The target is hydroxymyristoyl-ACP dehydratase from Bacteroidales.

Target sequence: MRKVPIIHGEGILNLIPQRPPIVMVGSFCGIEGNCSYSALTITADNIFCQGDELQEAGIIEHIAQSAAARIGYLYLQKNEPVPLGFIGSVDKLILHRLPKVGQELFTEITIIQEVFDITLISACVSAAEEMIAECRMKIFLDKK

Starting minibinder: MSVQEEFKKKLEELEAKAKSKVLQTYARVFIQILEMNPDIKSWEEFQEKLKKDFSFGYNVLKELLNQ

The two are predicted to dock like this:
Amino acid sequence: MRKVPIIHGEGILNLIPQRPPIVMVGSFCGIEGNCSYSALTITADNIFCQGDELQEAGIIEHIAQSAAARIGYLYLQKNEPVPLGFIGSVDKLILHRLPKVGQELFTEITIIQEVFDITLISACVSAAEEMIAECRMKIFLDKK
Amino acid sequence: MSVQEEFKKKLEELEAKAKSKVLQTYARVFIQILEMNPDIKSWEEFQEKLKKDFSFGYNVLKELLNQ
Repeated sequence: MRKVPIIHGEGILNLIPQRPPIVMVGSFCGIEGNCSYSALTITADNIFCQGDELQEAGIIEHIAQSAAARIGYLYLQKNEPVPLGFIGSVDKLILHRLPKVGQELFTEITIIQEVFDITLISACVSAAEEMIAECRMKIFLDKK
Repeated sequence: MSVQEEFKKKLEELEAKAKSKVLQTYARVFIQILEMNPDIKSWEEFQEKLKKDFSFGYNVLKELLNQ
């Protein structure tokens, strides 16, 4: 399921606290219910690449930043500062393949549960309509 | 040995001791970020930059330091 970007380019920097060279979300494509959508085109100079493949750590970072982009989008709509997020855990990670430079990742983040400063999400990452990875992740927010 | 070389050596040791490919990749990325920021003059300054610009990786660094 492909969504049209609503925030992309430098606008992403308003959604997430991460900064170059560590920005791992290229566009944010909106929210439908408990789901949000984001994308990333893998470039040859991506810091998480080794050779022509985005490494597993880069996929984890992309998922985390995709969840952060959803949170940032909601905080901007409330006119509140975007909080810092930290990875608490990665569970049930299934990696089908490492994506290649030139491919575009499409990622669906589903909010499973929010308790205090902890958000439990599930993630599905695809490229070329094939599953790349899926997992569950706990993210801690440092709300100020 | 310069401060930058000292920090790089510390990160290389963490990379060598890392127990997974994911942790090894994060350690390599930390080295690359350090090399991109030659004006960093203390370990605390480096950690603060990661916390600000790479908060998910900052948690990983803290984990690596405690192994």

All structures and binding effects described here are computed predictions, not experimental results.

## Design 1

The mutations Y26A, K51E, K52S and N59Q give a far poorer predicted binder than the starting design. Originally, binder Tyr26 lies against target Phe48 and Ala57 and hydrogen bonds to target Glu61, none of which alanine can reach. Binder Gln59 also loses the contacts Asn59 made with target Phe86 and the Ile87 backbone. The lysines were barely involved, so positions 26 and 59 are the likelier causes. The start remains the current lead.

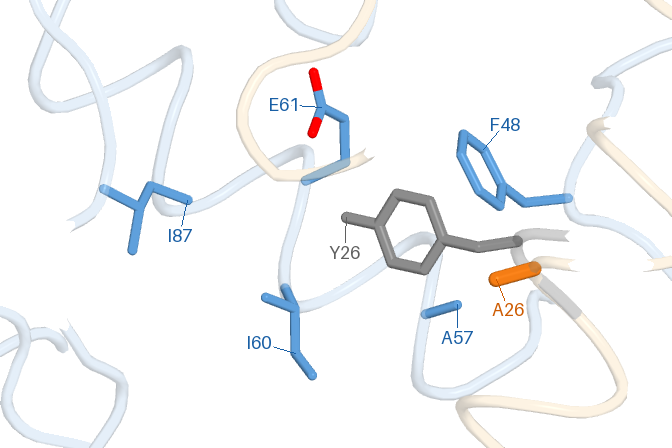
Y26A near target Phe48, Ala57 and Glu61, with the old side chain gray, the new one orange and target residues blue. Each close-up shows one of several predicted models, with close polar atoms joined by dashes; the text follows the consensus of the predictions, so the two can differ.

## Design 2

With I33L, D53N and F56H, computed binding is essentially unchanged. Binder Phe56 touches a broad target patch including Gln18, Glu61, Ala64, Phe86 and Ile87, whereas histidine keeps only Ile87. Binder Asn53 loses the backbone hydrogen bond to target Arg19, while Leu33 extends from target Ile22 to Pro21 and Ile47. Gains may offset losses, or the phenylalanine may contribute less than its footprint suggests. Nothing is carried forward.

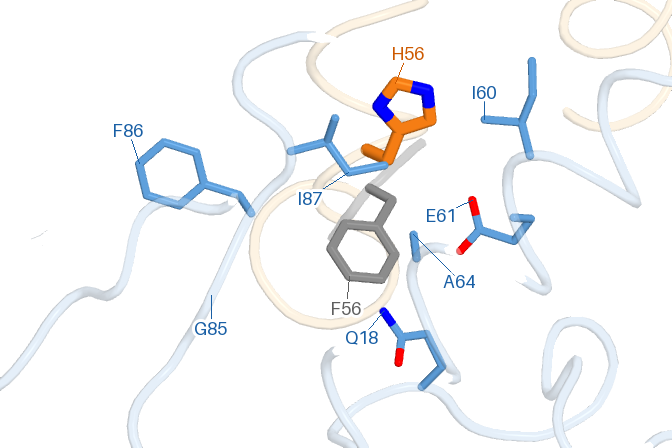
F56H beside target Gln18, Glu61, Ala64 and Ile87.

## Design 3

Combining N37S, F56N and L65E raises predicted affinity. Binder Asn56 gives up most of the phenylalanine's packing but stays against target Ile87 and hydrogen bonds to target Glu61. An amide plausibly suits that carboxylate better than a nonpolar ring does. Binder positions 37 and 65 make no steady target contact before or after, though they could act through the fold. This design becomes the current lead, with all three mutations.

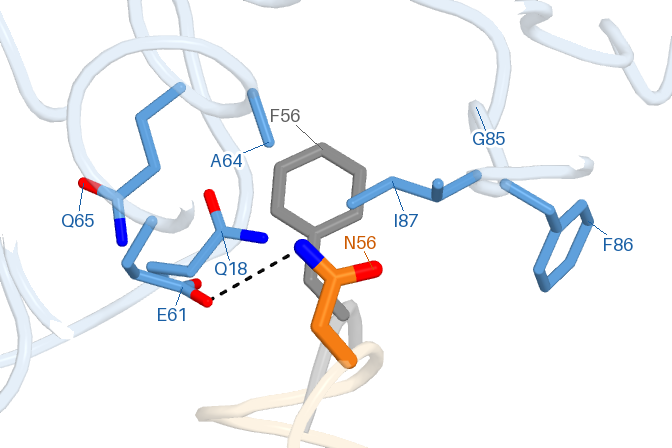
F56N among target Gln18, Glu61, Phe86 and Ile87.

## Design 4

Y26R, R28P, V29P and F54L together score far below the current lead, and the model cannot place the binder reliably. In the lead, binder Tyr26, Arg28 and Val29 on helix 2 engage target Ala57, Glu61, Ile47 and Phe48, while Phe54 contacts target Ile22, Phe48 and Glu61. Proline lacks the backbone NH that a helix needs, so consecutive prolines probably disrupt this binding surface.

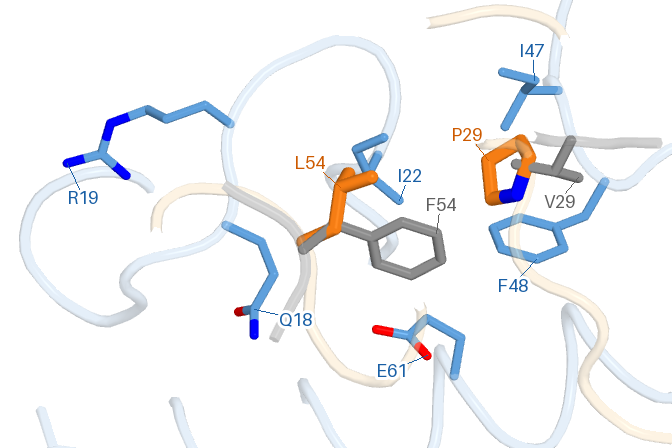
F54L and V29P near target Ile22, Ile47 and Phe48, with the variant laid onto the earlier pose.

## Design 5

Computed binding falls sharply with K21E, Y26F and F54Y. Binder Phe26 packs against target Phe48 and Ala57, but has no hydroxyl to bond with Glu61. Binder Tyr54 gains a hydroxyl and retains only target Ile22, losing Phe48 and Glu61. Binder Glu21 loses a faint contact with target Gln55. The mutations are small, which suggests that the aromatic sites may be sensitive to where a polar group sits.

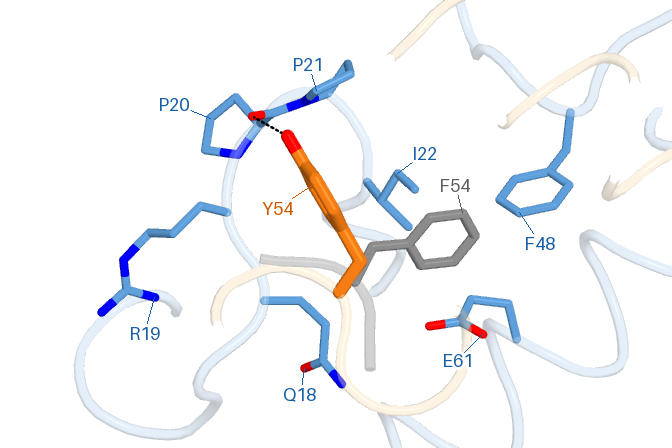
F54Y beside target Ile22, Phe48 and Glu61.

## Design 6

The design carrying R28S, D53W and F54L underperforms the current lead in silico. Binder Ser28 is too short to replace the arginine's hydrogen bond to the target Ile47 backbone. Binder Trp53 rests on target Pro21 and Ile22 instead of Arg19, and Asn56 loses its bond to target Glu61. Since binder Leu54 keeps the phenylalanine's partners, lost polar contacts are a plausible explanation.

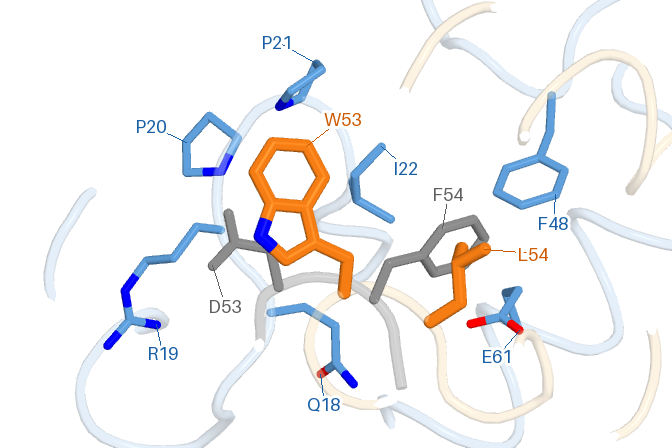
F54L and D53W near target Arg19, Pro21, Ile22 and Phe48.

## Design 7

Predicted affinity is much lower with K21R, T25V and K52P. Yet binder Arg21 gains hydrogen bonds to target Gln50 and Gln55 and a salt bridge to Glu56. Binder Val25 still meets target Gln55 and Ala57, although Val22 loses target Glu56. The contacts do not explain so large a drop. Proline may strain binder helix 3, or the Thr25 hydroxyl may matter.

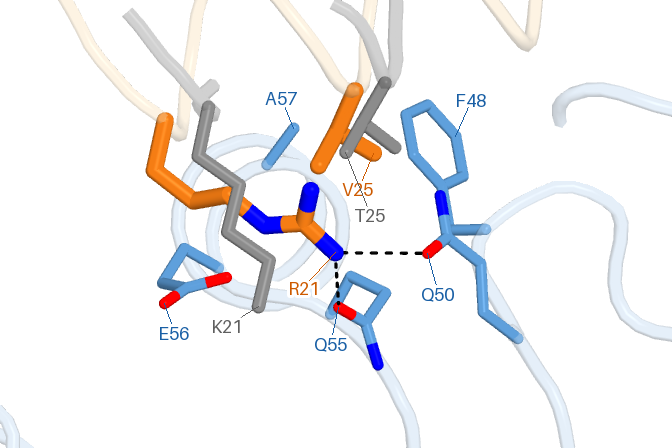
T25V and K21R near target Gln50, Gln55, Glu56 and Ala57.

## Design 8

Introducing K21E, T25F and D53V produces a much poorer predicted binder. The large binder Phe25 reaches target Phe48 and Gln50 as well as Gln55 and Ala57, but the pose shifts and binder Val22 leaves target Glu56, Ala57 and Ile60. Binder Val53 trades target Arg19 for Ile22, and Glu21 has no steady partner. Bulk at position 25 may lever this end of helix 2 away.

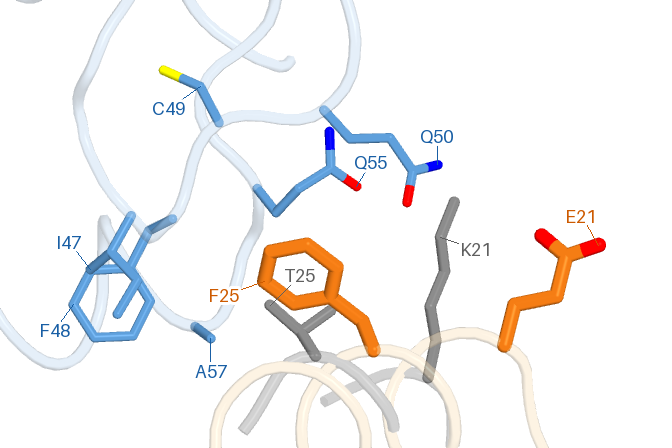
T25F and K21E near target Phe48, Gln50, Gln55 and Ala57.

## Design 9

With Q32R, D53A and N56G, computed binding goes down steeply. Binder Arg32 touches target Ile47 as glutamine did, but Ala53 loses the backbone bond to target Arg19 and only grazes it. Binder Gly56 bonds to target Glu61 through its backbone but has no side chain to pack against Ile87. Glycine also favors flexibility, which could loosen binder helix 4.

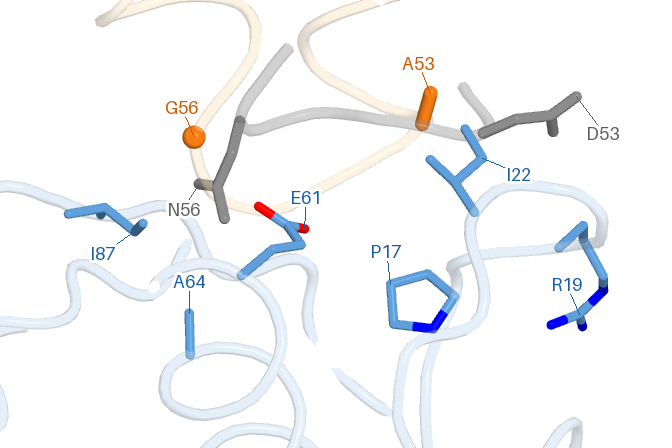
D53A and N56G near target Arg19, Glu61 and Ile87.

## Design 10

R28K, Q32E, F54A and N56F score well below the current lead. The pose changes, and none of the new residues holds a steady target contact. Binder positions 28 and 32 release target Ile47, position 54 leaves target Ile22, Phe48 and Glu61, and position 56 loses target Glu61 and Ile87. The starting design binds in the model with Phe56, so that residue alone is unlikely to explain the shift.

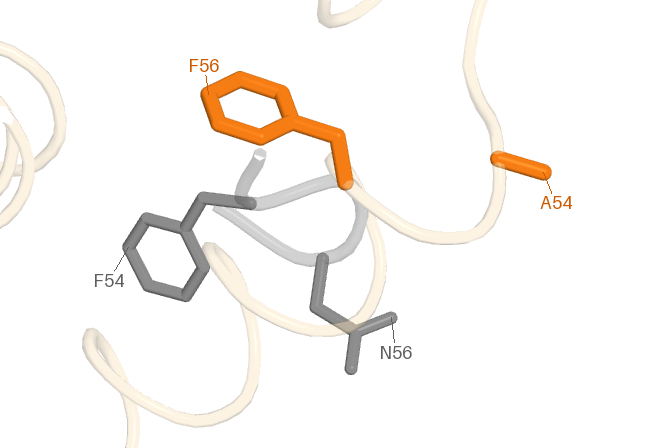
N56F and F54A with the old binder laid onto the new pose, where no target residue is close enough to draw.

## Design 11

The combination V22I, I33L and D53L lowers predicted affinity. Binder Ile22 keeps the valine's contacts with target Glu56, Ala57 and Ile60, while Leu33 moves from target Ile22 to Pro21. Binder Leu53 packs against target Arg19 and Ile22 but lacks the backbone bond, and Asn56 no longer bonds to target Glu61. Added hydrophobic contact apparently fails to repay these losses.

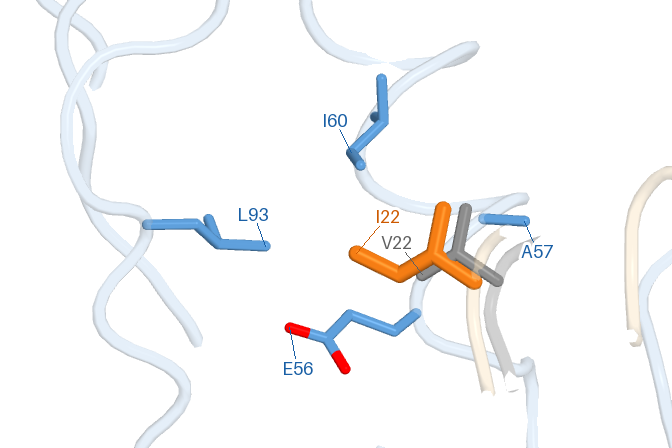
V22I beside target Glu56, Ala57 and Ile60.

## Design 12

A design with T25I, Q32G, D53L and N56L underperforms by a wide margin in silico. Binder Ile25 keeps target Gln55 and Ala57, but Gly32 loses target Ile47 and Leu53 exchanges target Arg19 for Ile22. Binder Leu56 still packs against target Ile87, yet its side chain cannot hydrogen bond to Glu61. Removing polar side chains from this partly charged surface may be costly, as may placing glycine within helix 2.

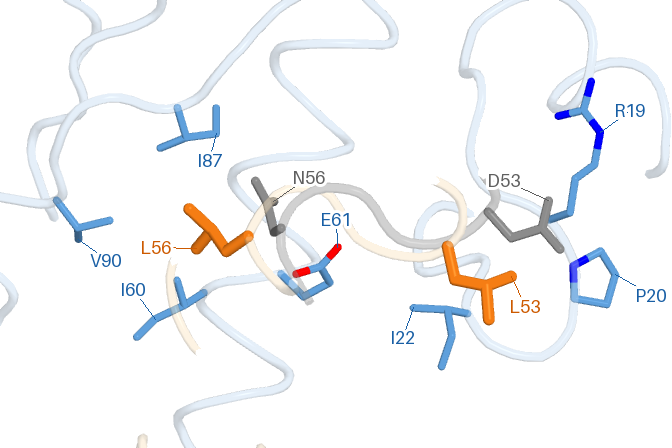
D53L and N56L near target Arg19, Ile22, Glu61 and Ile87.

## Design 13

S20T, F30L, I33V and S55I make a better predicted binder. Binder Ser55 had only brushed target Gln18 and Gly85, whereas isoleucine packs against Leu84 and Phe86, a natural match for these nonpolar strand residues. Binder Val33 retains target Ile22, and positions 20 and 30 make no steady target contact. The gain comes despite binder Asp53 losing its backbone bond to target Arg19. Ile55 is the likeliest contributor, though it is not tested alone. All four mutations enter the new current lead.

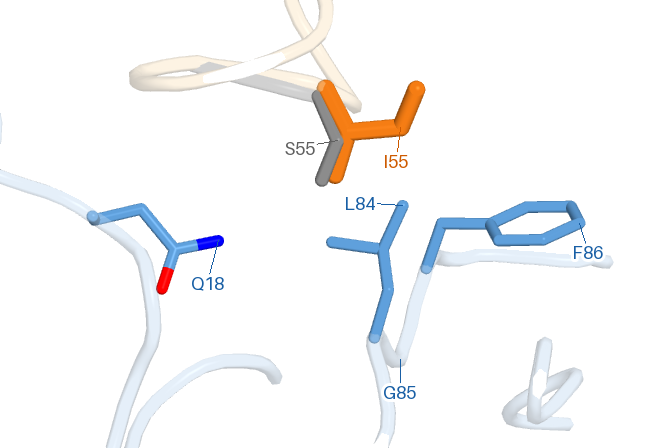
S55I beside target Gln18, Leu84, Gly85 and Phe86.

## Design 14

Against this lead, K21L, V22M, V29I and F54Y bring computed binding far down. Binder Met22 keeps target Glu56 but loses Ala57 and Ile60, and nearby Thr25 loses target Gln55 and Ala57. Binder Leu21 has no steady partner, while Ile29 and Tyr54 preserve their predecessors' contacts, with Tyr54 adding target Glu61. The losses cluster early in helix 2, suggesting that methionine fits less well than compact valine.

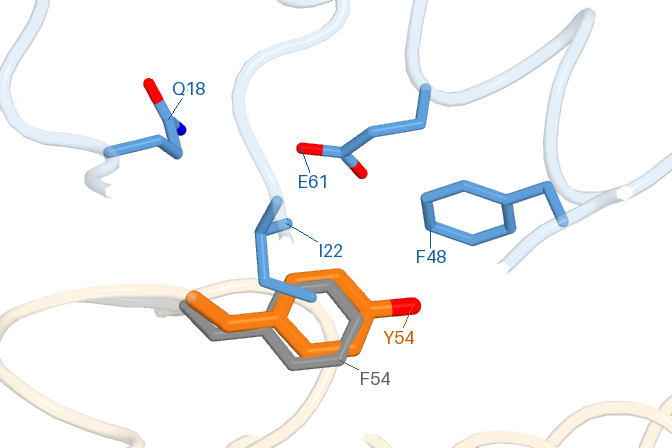
F54Y near target Gln18, Ile22, Phe48 and Glu61.

## Design 15

With K21L, V33R, F54L and I55Y, the design scores far below the current lead, and no dependable binding pose emerges. In the lead, binder Val33 and Phe54 both meet target Ile22, and Ile55 covers target Leu84 and Phe86. A charged arginine and a bulky tyrosine could disturb these nonpolar contacts, but without a pose this remains conjecture.

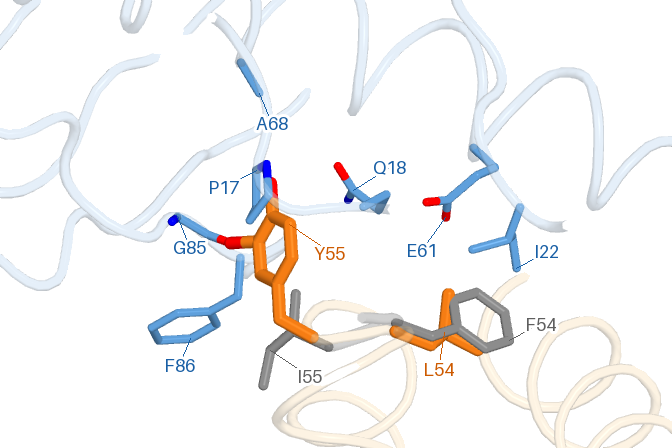
I55Y and F54L with target Gln18, Ile22, Glu61 and Phe86.

## Design 16

Predicted affinity drops greatly with R28K, K51R and F54L. In the lead, binder Arg28 hydrogen bonds to the backbone of target Ile47 and Cys49. Lysine keeps the charge but only skims target Gln50, suggesting that arginine's branched hydrogen-bonding tip matters. Binder Leu54 holds target Ile22 but loses Phe48, and position 51 has no steady partner either way.

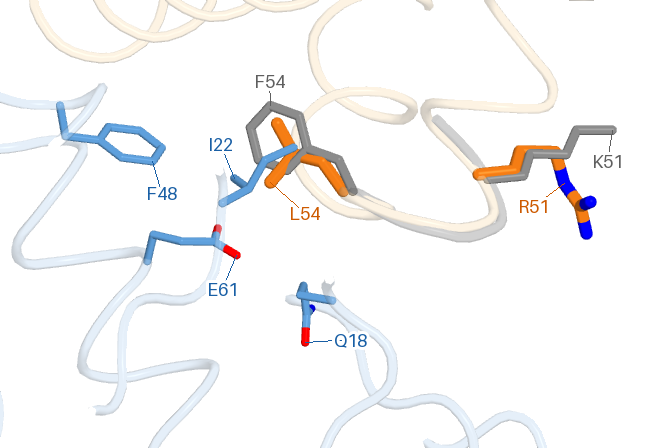
F54L and K51R with target Ile22, Phe48 and Glu61.

## Design 17

K21R, R28L and V33A yield a poorer predicted binder. Binder Leu28 cannot replace the arginine's bonds to the target Ile47 and Cys49 backbone, and Ala33, with its small side chain, loses target Ile22. Both losses probably contribute. Binder Arg21 finds no steady partner, so its salt bridge in design 7 is not a dependable feature.

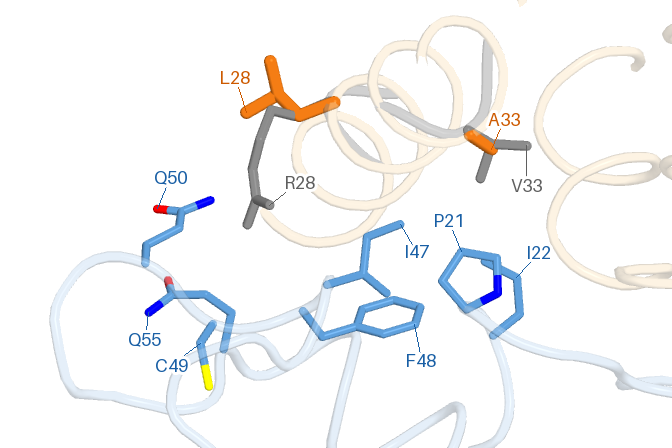
R28L and V33A near target Ile22, Ile47, Cys49 and Gln50.

## The overall design

Design 13 is the best overall and is a far better predicted binder than the start. It carries S20T, F30L, I33V, N37S, S55I, F56N and L65E.

Final sequence: MSVQEEFKKKLEELEAKAKTKVLQTYARVLIQVLEMSPDIKSWEEFQEKLKKDFINGYNVLKELENQ

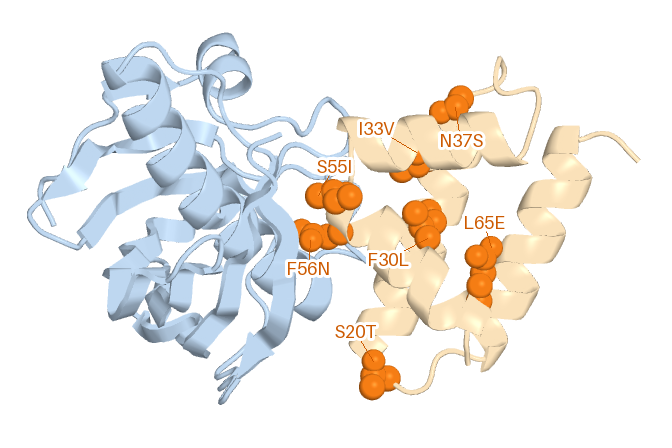
The final complex, with the target pale blue, the binder pale orange and side chains that differ from the start as orange spheres.

Because mutations always come in groups, individual preferences are inferences. Along binder helix 2, the predictions favor compact Val22 and Thr25 against the target surface around Ala57, Tyr26 bonding to target Glu61, and Arg28 bonding to the backbone of target Ile47 and Cys49. Binder Val29, Gln32, Val33 and Met36 supply packing over target Phe48, Ile47, Ile22 and Pro21.

Further along the binder, the predictions favor Asp53 beside target Arg19, Phe54 against target Ile22 and Phe48, and nonpolar Ile55 on target Leu84 and Phe86. Position 56 appears to suit a small amide: the final Asn56 hydrogen bonds to both target Glu61 and the Ile87 backbone.

The predictions disfavor designs that put proline or glycine in the binding helices, enlarge position 22, make position 25 or 53 hydrophobic, or replace Tyr26, Arg28 or Phe54, even with a similar residue.